The target is a GCN5-related N-acetyltransferase from Sebaldella: MSMIRKAEKKDVNGVIPLLITAMDEMKTVFTGHTDEKKILSKLGEYFLLDEGRYTYKNFSVCEIDGKIVGIIVAYHSDEGEELDEVMLAGLQENGITRDYFEKEFYENEYYIDSVAVDSDYQGRGIAKQLIRFAEDEGRKMGYEKSSLIVHMDKEKAYSIYKKIGYEEDSKITVYGEKYKHMVKKL

The starting design is a 63-residue minibinder: MSKLSKVLQEFQNEFEDPQDFLDFFKFLEELEESNPEAANLSEEELREAVKEFKKKKKEKKKK

The predicted pose of the binder on its target:
């Protein structure tokens, strides 16, 4: 029996291994590490904080028989600069000075940062359910537009978002990689 | 999914505290310091590492 709910700190063990699979070049940019053990550990540190992009507060999870099998990360663009302060400080602790992160979203967007589903559970509509859950949360908060980016090479993901009601309105380059920026009215 | 992420997913319900996630990586670091070959463990060796971590944590609680 599947259940979608807001994440809690106790979910860290199921969430972080899924999160890293949804991250591309951004996992090294946001953690300052290339070693997987250090990336996972740093993402866990971020998850357990009460602030930042990857605080548990910005996650929802799909749970089947007590196992976390899917995740979604979403937050509003209005929180942007405050969200980045946590990761900028985390990089500085590791000796890396960075002034800002490249923008993945524009103003007035409820941004879907990441969606990941356990490979053994794919093909069951879990990603769609997670996205709908995030959209409903955004509506409750009074947000009028949801957004996401999808890498130019990810045709299947693009098709899924189109079927859910997202439409490409522009292209955006983030850390040298080109993405379709897609929006949906909530 | 990497070997490590796969094992963490498999054992996601075996830790009592959220801090155990972070402490497990410290445990792996300590293994590497005493045994450099522990930097590249197999899936089965990683499963044993989780079990050993849990055992050592239980022994600490007794003290």
């Amino acid at each position: 029996m599947s259940m979608i709910r807001k994440a809690e700190k106790k979910d860290v063990n199921g969430v972080i291994p899924l999160l890293i699979t949804a991250m591309d070049e951004m996992k090294t940019v946001f953690t300052g590490h290339t070693d997987e053990k250090k990336i996972l550990s740093k993402l866990g540190e971020y998850f357990l904080l009460d602030e930042g992009r990857y605080t548990y507060k910005n996650f929802s999870v799909c749970e089947i028989d007590g196992k976390i099998v899917g995740i979604i990360v979403a937050y509003h663009s209005d929180e942007g600069e405050e969200l980045d302060e946590v990761m900028l400080a985390g990089l500085q602790e590791n000796g890396i000075t960075r002034d800002y992160f490249e923008k993945e979203f524009y103003e007035n967007e409820y941004y879907i940062d990441s969606v990941a589903v356990d490979s053994d559970y794919q093909g069951r509509g879990i990603a769609k359910q997670l996205i709908r859950f995030a959209e409903d949360e955004g509506r409750k908060m009074g947000y009028e537009k949801s957004s996401l980016i999808v890498h130019m090479d990810k045709e299947k993901a693009y098709s899924i978002y189109k079927k859910i009601g997202y439409e490409e309105d522009s292209k955006i380059t983030v850390y040298g990689e080109k993405y379709k920026h897609m929006v949906k009215k909530l | 999914m990497s070997k490590l992420s796969k094992v963490l997913q498999e054992f996601q319900n075996e830790f009592e505290d959220p801090q155990d996630f972070l402490d497990f990586f410290k445990f792996l670091e300590e293994l590497e310091e005493s045994n450099p070959e522990a930097a590249n463990l197999s899936e089965e060796e990683l499963r044993e590492a989780v079990k050993e971590f849990k055992k050592k944590k239980k022994e600490k609680k007794k003290k």

The site is mostly helical. The binder's first helix lies across target Gly14, Pro17 and Leu18 and reaches the strand holding Lys67 and Ile68. Its second helix meets the target surface from Lys37 to Leu48. All structures and binding outcomes here are model predictions, and none has been measured experimentally.

What does Gln9→Leu do in the binder's first helix? The mutant is predicted to bind more tightly and becomes the best design so far. Glutamine hydrogen-bonds to the backbone of target Gly14 and rests on Pro17 and Leu18. Leucine gives up the bond and packs against all three, so this greasy patch probably suits a nonpolar side chain better. Binder Leu28 also comes into contact with target Lys37.

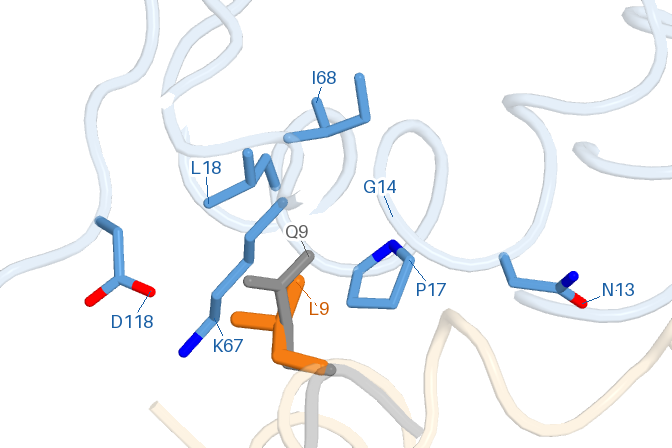
Gln9→Leu near target Gly14, Pro17 and Leu18, with the old side chain gray, the new one orange and target residues blue. Throughout, dashed lines are the polar contacts of just the one model drawn; the text counts only contacts that most of the models share.

How do Phe15→Gln, Pro18→Gln and Phe25→Tyr fare together? They come out far behind in the prediction and are dropped. Each position keeps its target partners: Asn13 for 15, Lys9 and Leu48 for 18, and Lys37, Leu40 and Ser41 for 25. Elsewhere, hydrogen bonds from binder Ser5 to target Glu36 and from binder Gln12 to target Asn13 disappear. Burying more polar groups may be costly, but no single mutation can be blamed.

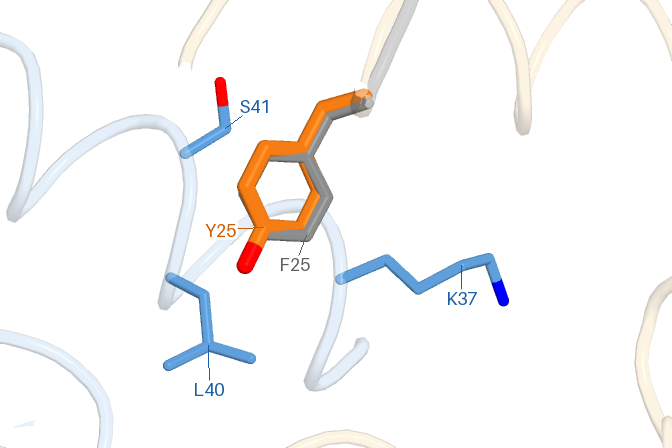
Phe25→Tyr beside target Lys37, Leu40 and Ser41.

What happens with Gln12→Asn, at the end of the first helix? This mutant is less likely to bind, by the model, so glutamine stays. Asparagine still touches target Lys67 and Ile68 and hydrogen-bonds to the Ile68 backbone, but loses glutamine's contacts with target Asn13 and Gly14. Although binder Phe11 picks up a backbone bond to target Asn13, the shorter side chain seems unable to span both sides of the site.

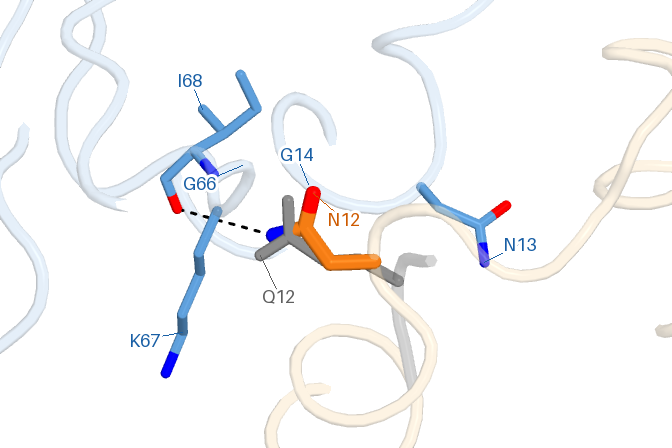
Gln12→Asn among target Asn13, Gly14, Lys67 and Ile68.

What about Ser5→Val, Lys54→Leu and Lys60→Glu? The calculation favors this mutant, and all three mutations enter the best design so far. Valine keeps serine's contact with target Pro17 but cannot make its hydrogen bond to Glu36. Binder Phe21 gains target Pro17 while leaving Gly44, and the backbone of binder Phe15 bonds to target Asn13. Positions 54 and 60, in the third helix, have no lasting target contact. Nonpolar packing around Pro17 is a plausible explanation, though valine's share is not isolated.

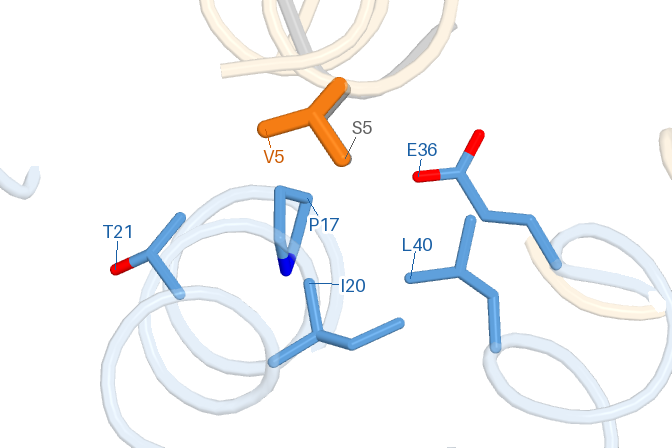
Ser5→Val near target Pro17, Ile20 and Glu36.

Does Leu8→Ile make a difference? It comes out about level in the prediction, and leucine is kept. Both side chains pack against target Pro17, which appears to accept either shape. Binder Phe21 regains target Gly44 and binder Phe15 loses its backbone bond to target Asn13, with no clear net effect.

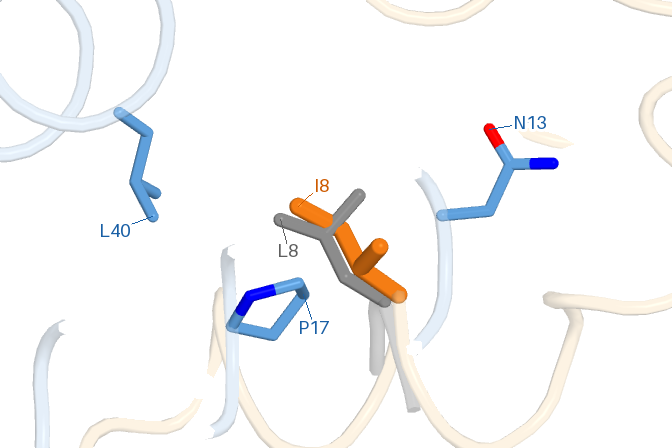
Leu8→Ile near target Asn13, Pro17 and Leu40.

How does the second helix take Pro18→Arg, Phe21→Leu and Phe25→Arg? The mutant is far less likely to bind, by the model, and is set aside. It cannot be placed reliably on the target, so its contacts are unknown. Before the change, Pro18 touches target Lys9 and Leu48, Phe21 covers Val12, Asn13, Ile16 and Pro17, and Phe25 lies on Lys37, Leu40 and Ser41. Removing both aromatic rings and putting arginines near target lysines could each contribute.

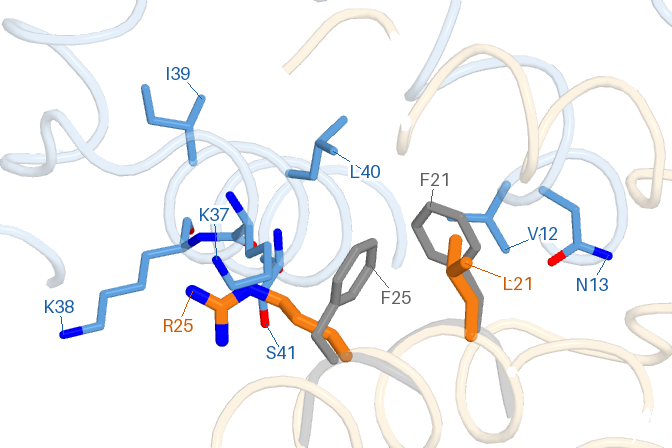
Phe25→Arg and Phe21→Leu near target Val12, Asn13, Lys37 and Leu40, with the mutant overlaid on the earlier design's pose.

What comes of Lys56→Met in the third helix? Predicted binding is about the same, and the mutation is not kept. Neither residue stays in touch with the target, so removing this charge has little at the interface to act on.

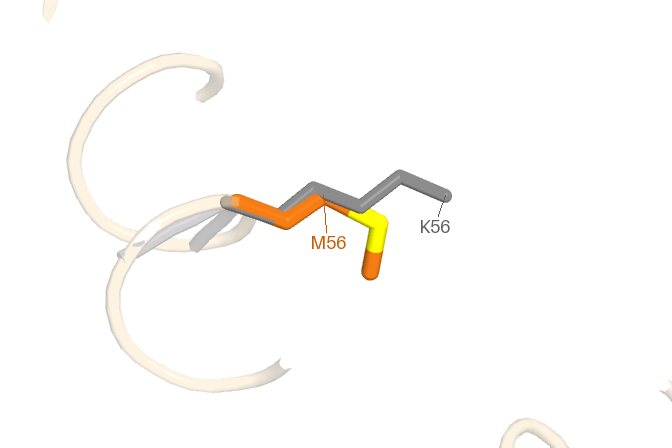
Lys56→Met, with no target residue close enough to draw.

And if Lys56→Met is joined by Glu14→Asp and Val50→Met? The calculation has no real preference, so the best design so far stands. Position 14 in the first helix and positions 50 and 56 in the third make no steady target contact, before or after. Binder Phe15 loses its backbone bond to target Asn13 at no evident cost.

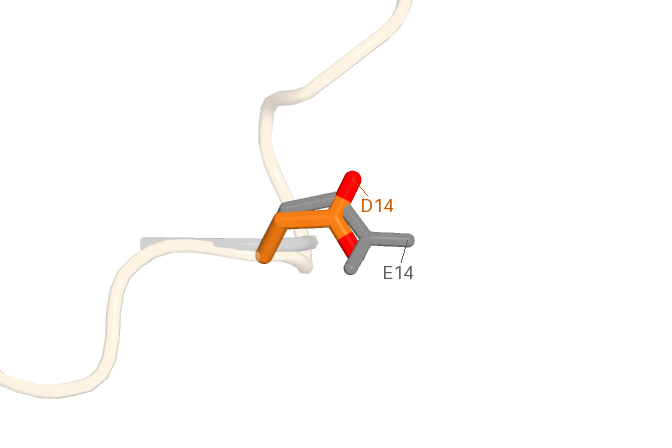
Glu14→Asp, with no target residue in the vicinity.

How does Leu8→Ile perform alongside Glu14→Asp and Ser42→Asn? The mutant is about as likely to bind, by the model, and is not adopted. Isoleucine takes leucine's place on target Pro17, while position 14 and loop position 42 stay off the interface. The small contact shifts match those of Leu8→Ile alone.

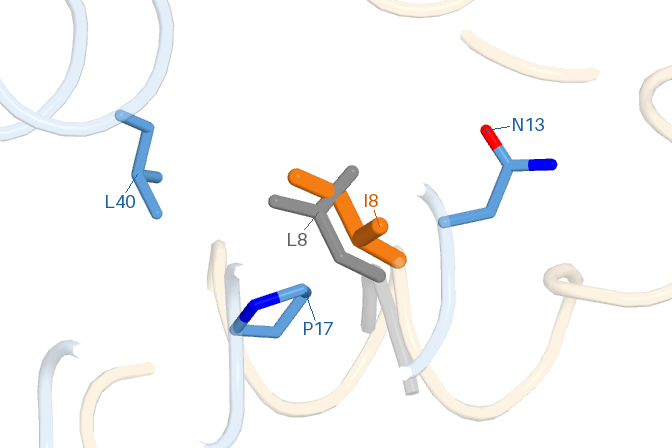
Leu8→Ile shown with target Asn13, Pro17 and Leu40.

What is the effect of Lys61→Tyr, near the binder's tail? The prediction hardly moves, and lysine remains. An aromatic ring can add packing only where it has a surface to meet, and neither residue settles against the target here.

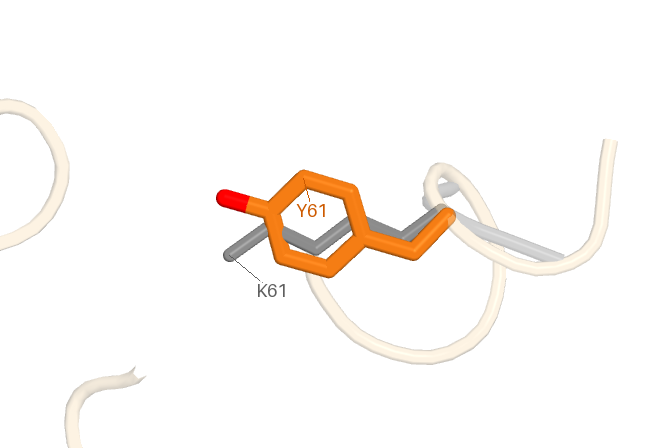
Lys61→Tyr, with no target residue near enough to show.

What if Leu41→Met and Glu52→Ala accompany Lys61→Tyr? This mutant is predicted to bind about as tightly as the best design so far and does not replace it. Position 41 lies in a loop and the others in the third helix, all without steady target contact. Binder Phe21 gains target Gly44 and binder Phe15 loses its bond to target Asn13, so these shifts can occur without isoleucine at position 8.

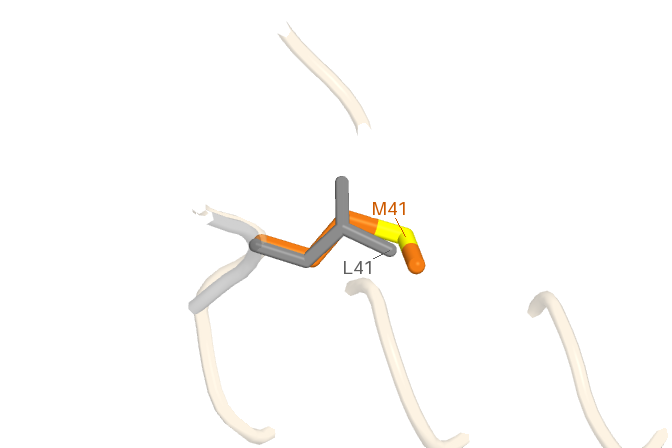
Leu41→Met, with no target residue close by.

Where do Leu8→Ile, Glu37→Ala and Glu52→Ala leave the design? They finish roughly even in the prediction, and none is carried forward. Position 8 still rests on target Pro17. The glutamates, in a loop and the third helix, have no regular target partner to lose, and the alanines find none.

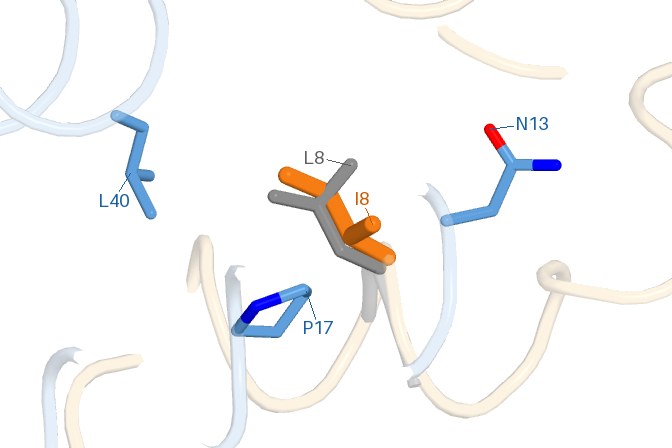
Leu8→Ile next to target Asn13, Pro17 and Leu40.

Does Lys63→Gln matter? The calculation neither favors nor disfavors it, so the design stays as it is. The binder's terminal residue has no stable hold on the target, whether charged or neutral.

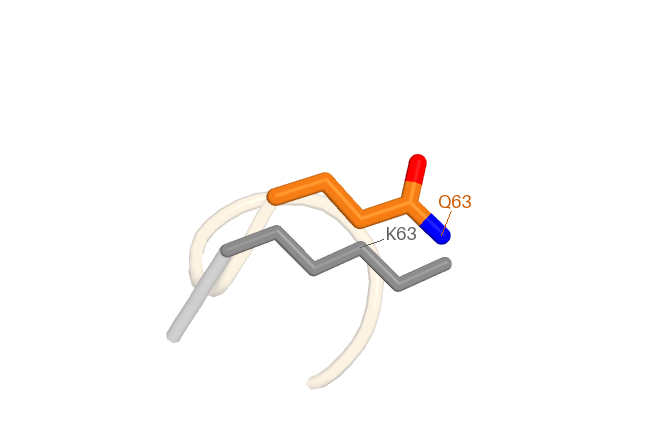
Lys63→Gln, with no target residue within drawing range.

What follows from Leu9→Tyr, Pro18→Trp and Phe25→Ser? The mutant is predicted to bind more weakly and is discarded. Tyrosine leaves target Gly14, keeps Pro17 and Leu18, reaches Lys67, and hydrogen-bonds to Asp118 and the Ile68 backbone. Tryptophan leaves target Lys9 and spreads over Val12, Ile16, Leu40, Ser41, Gly44 and Leu48. Serine, however, only grazes target Lys37, giving up phenylalanine's packing, and binder Leu4 and Leu8 slip off target Leu40 and Pro17. The new contacts apparently fail to offset the losses, though the mutations cannot be judged separately.

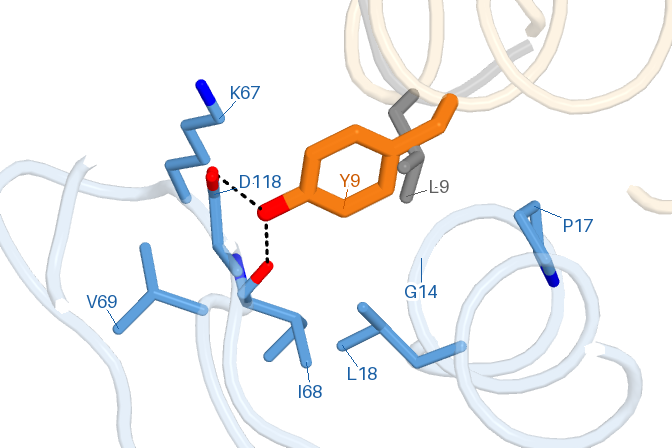
Leu9→Tyr near target Pro17, Leu18, Lys67, Ile68 and Asp118.

How does the model treat Val5→Glu, Phe21→Ala and Leu28→Gln? The mutant is strongly disfavored by the calculation and is not kept. Glutamate still touches target Pro17 and reaches Ile20, but brings its negative charge against Glu36. Alanine retains target Asn13 while losing Val12, Ile16 and Pro17. Glutamine scarcely meets target Lys37, where leucine packs, and binder Phe25 loses that contact too. Charge repulsion and lost nonpolar packing are both plausible causes.

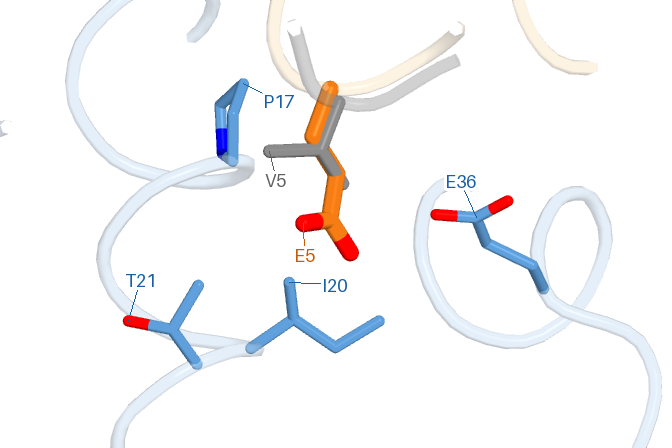
Val5→Glu near target Pro17, Ile20 and Glu36.

The best design overall carries Ser5→Val, Gln9→Leu, Lys54→Leu and Lys60→Glu. It comes out ahead of the starting design in the prediction, with a confidently modelled interface: MSKLVKVLLEFQNEFEDPQDFLDFFKFLEELEESNPEAANLSEEELREAVKEFLKKKKEEKKK

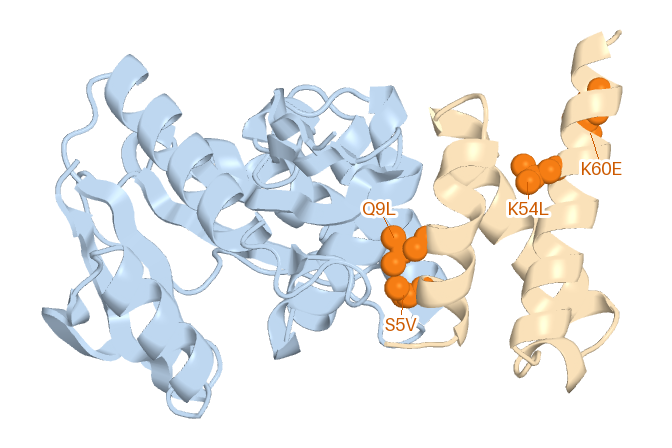
The final complex, with the target pale blue, the binder pale orange and side chains that differ from the start as orange spheres.

For this target, the predictions favor nonpolar side chains around its Pro17: leucine at binder position 9, leucine or isoleucine at 8 and, less certainly, valine at 5. Position 12 does better with glutamine than asparagine, apparently because it reaches from target Asn13 to the Ile68 backbone. On the second helix, the favored designs keep Pro18, Phe21, Leu22, Phe25 and Leu28 against the target's hydrophobic side chains and the stems of its lysines. At the edges, binder Ser2 hydrogen-bonds to target Glu36, binder Asn13 bonds to the target Gly66 backbone, and binder Glu32 forms a salt bridge with target Lys37, though none of these positions is varied.

The predictions argue against shortening Gln12, shrinking either second-helix phenylalanine, making that face more polar, or placing like charges near target Glu36, Lys9 or Lys37. Apart from Gln12, these warnings rest on combined mutations. Mutants that change only positions away from the interface leave predicted binding essentially unchanged.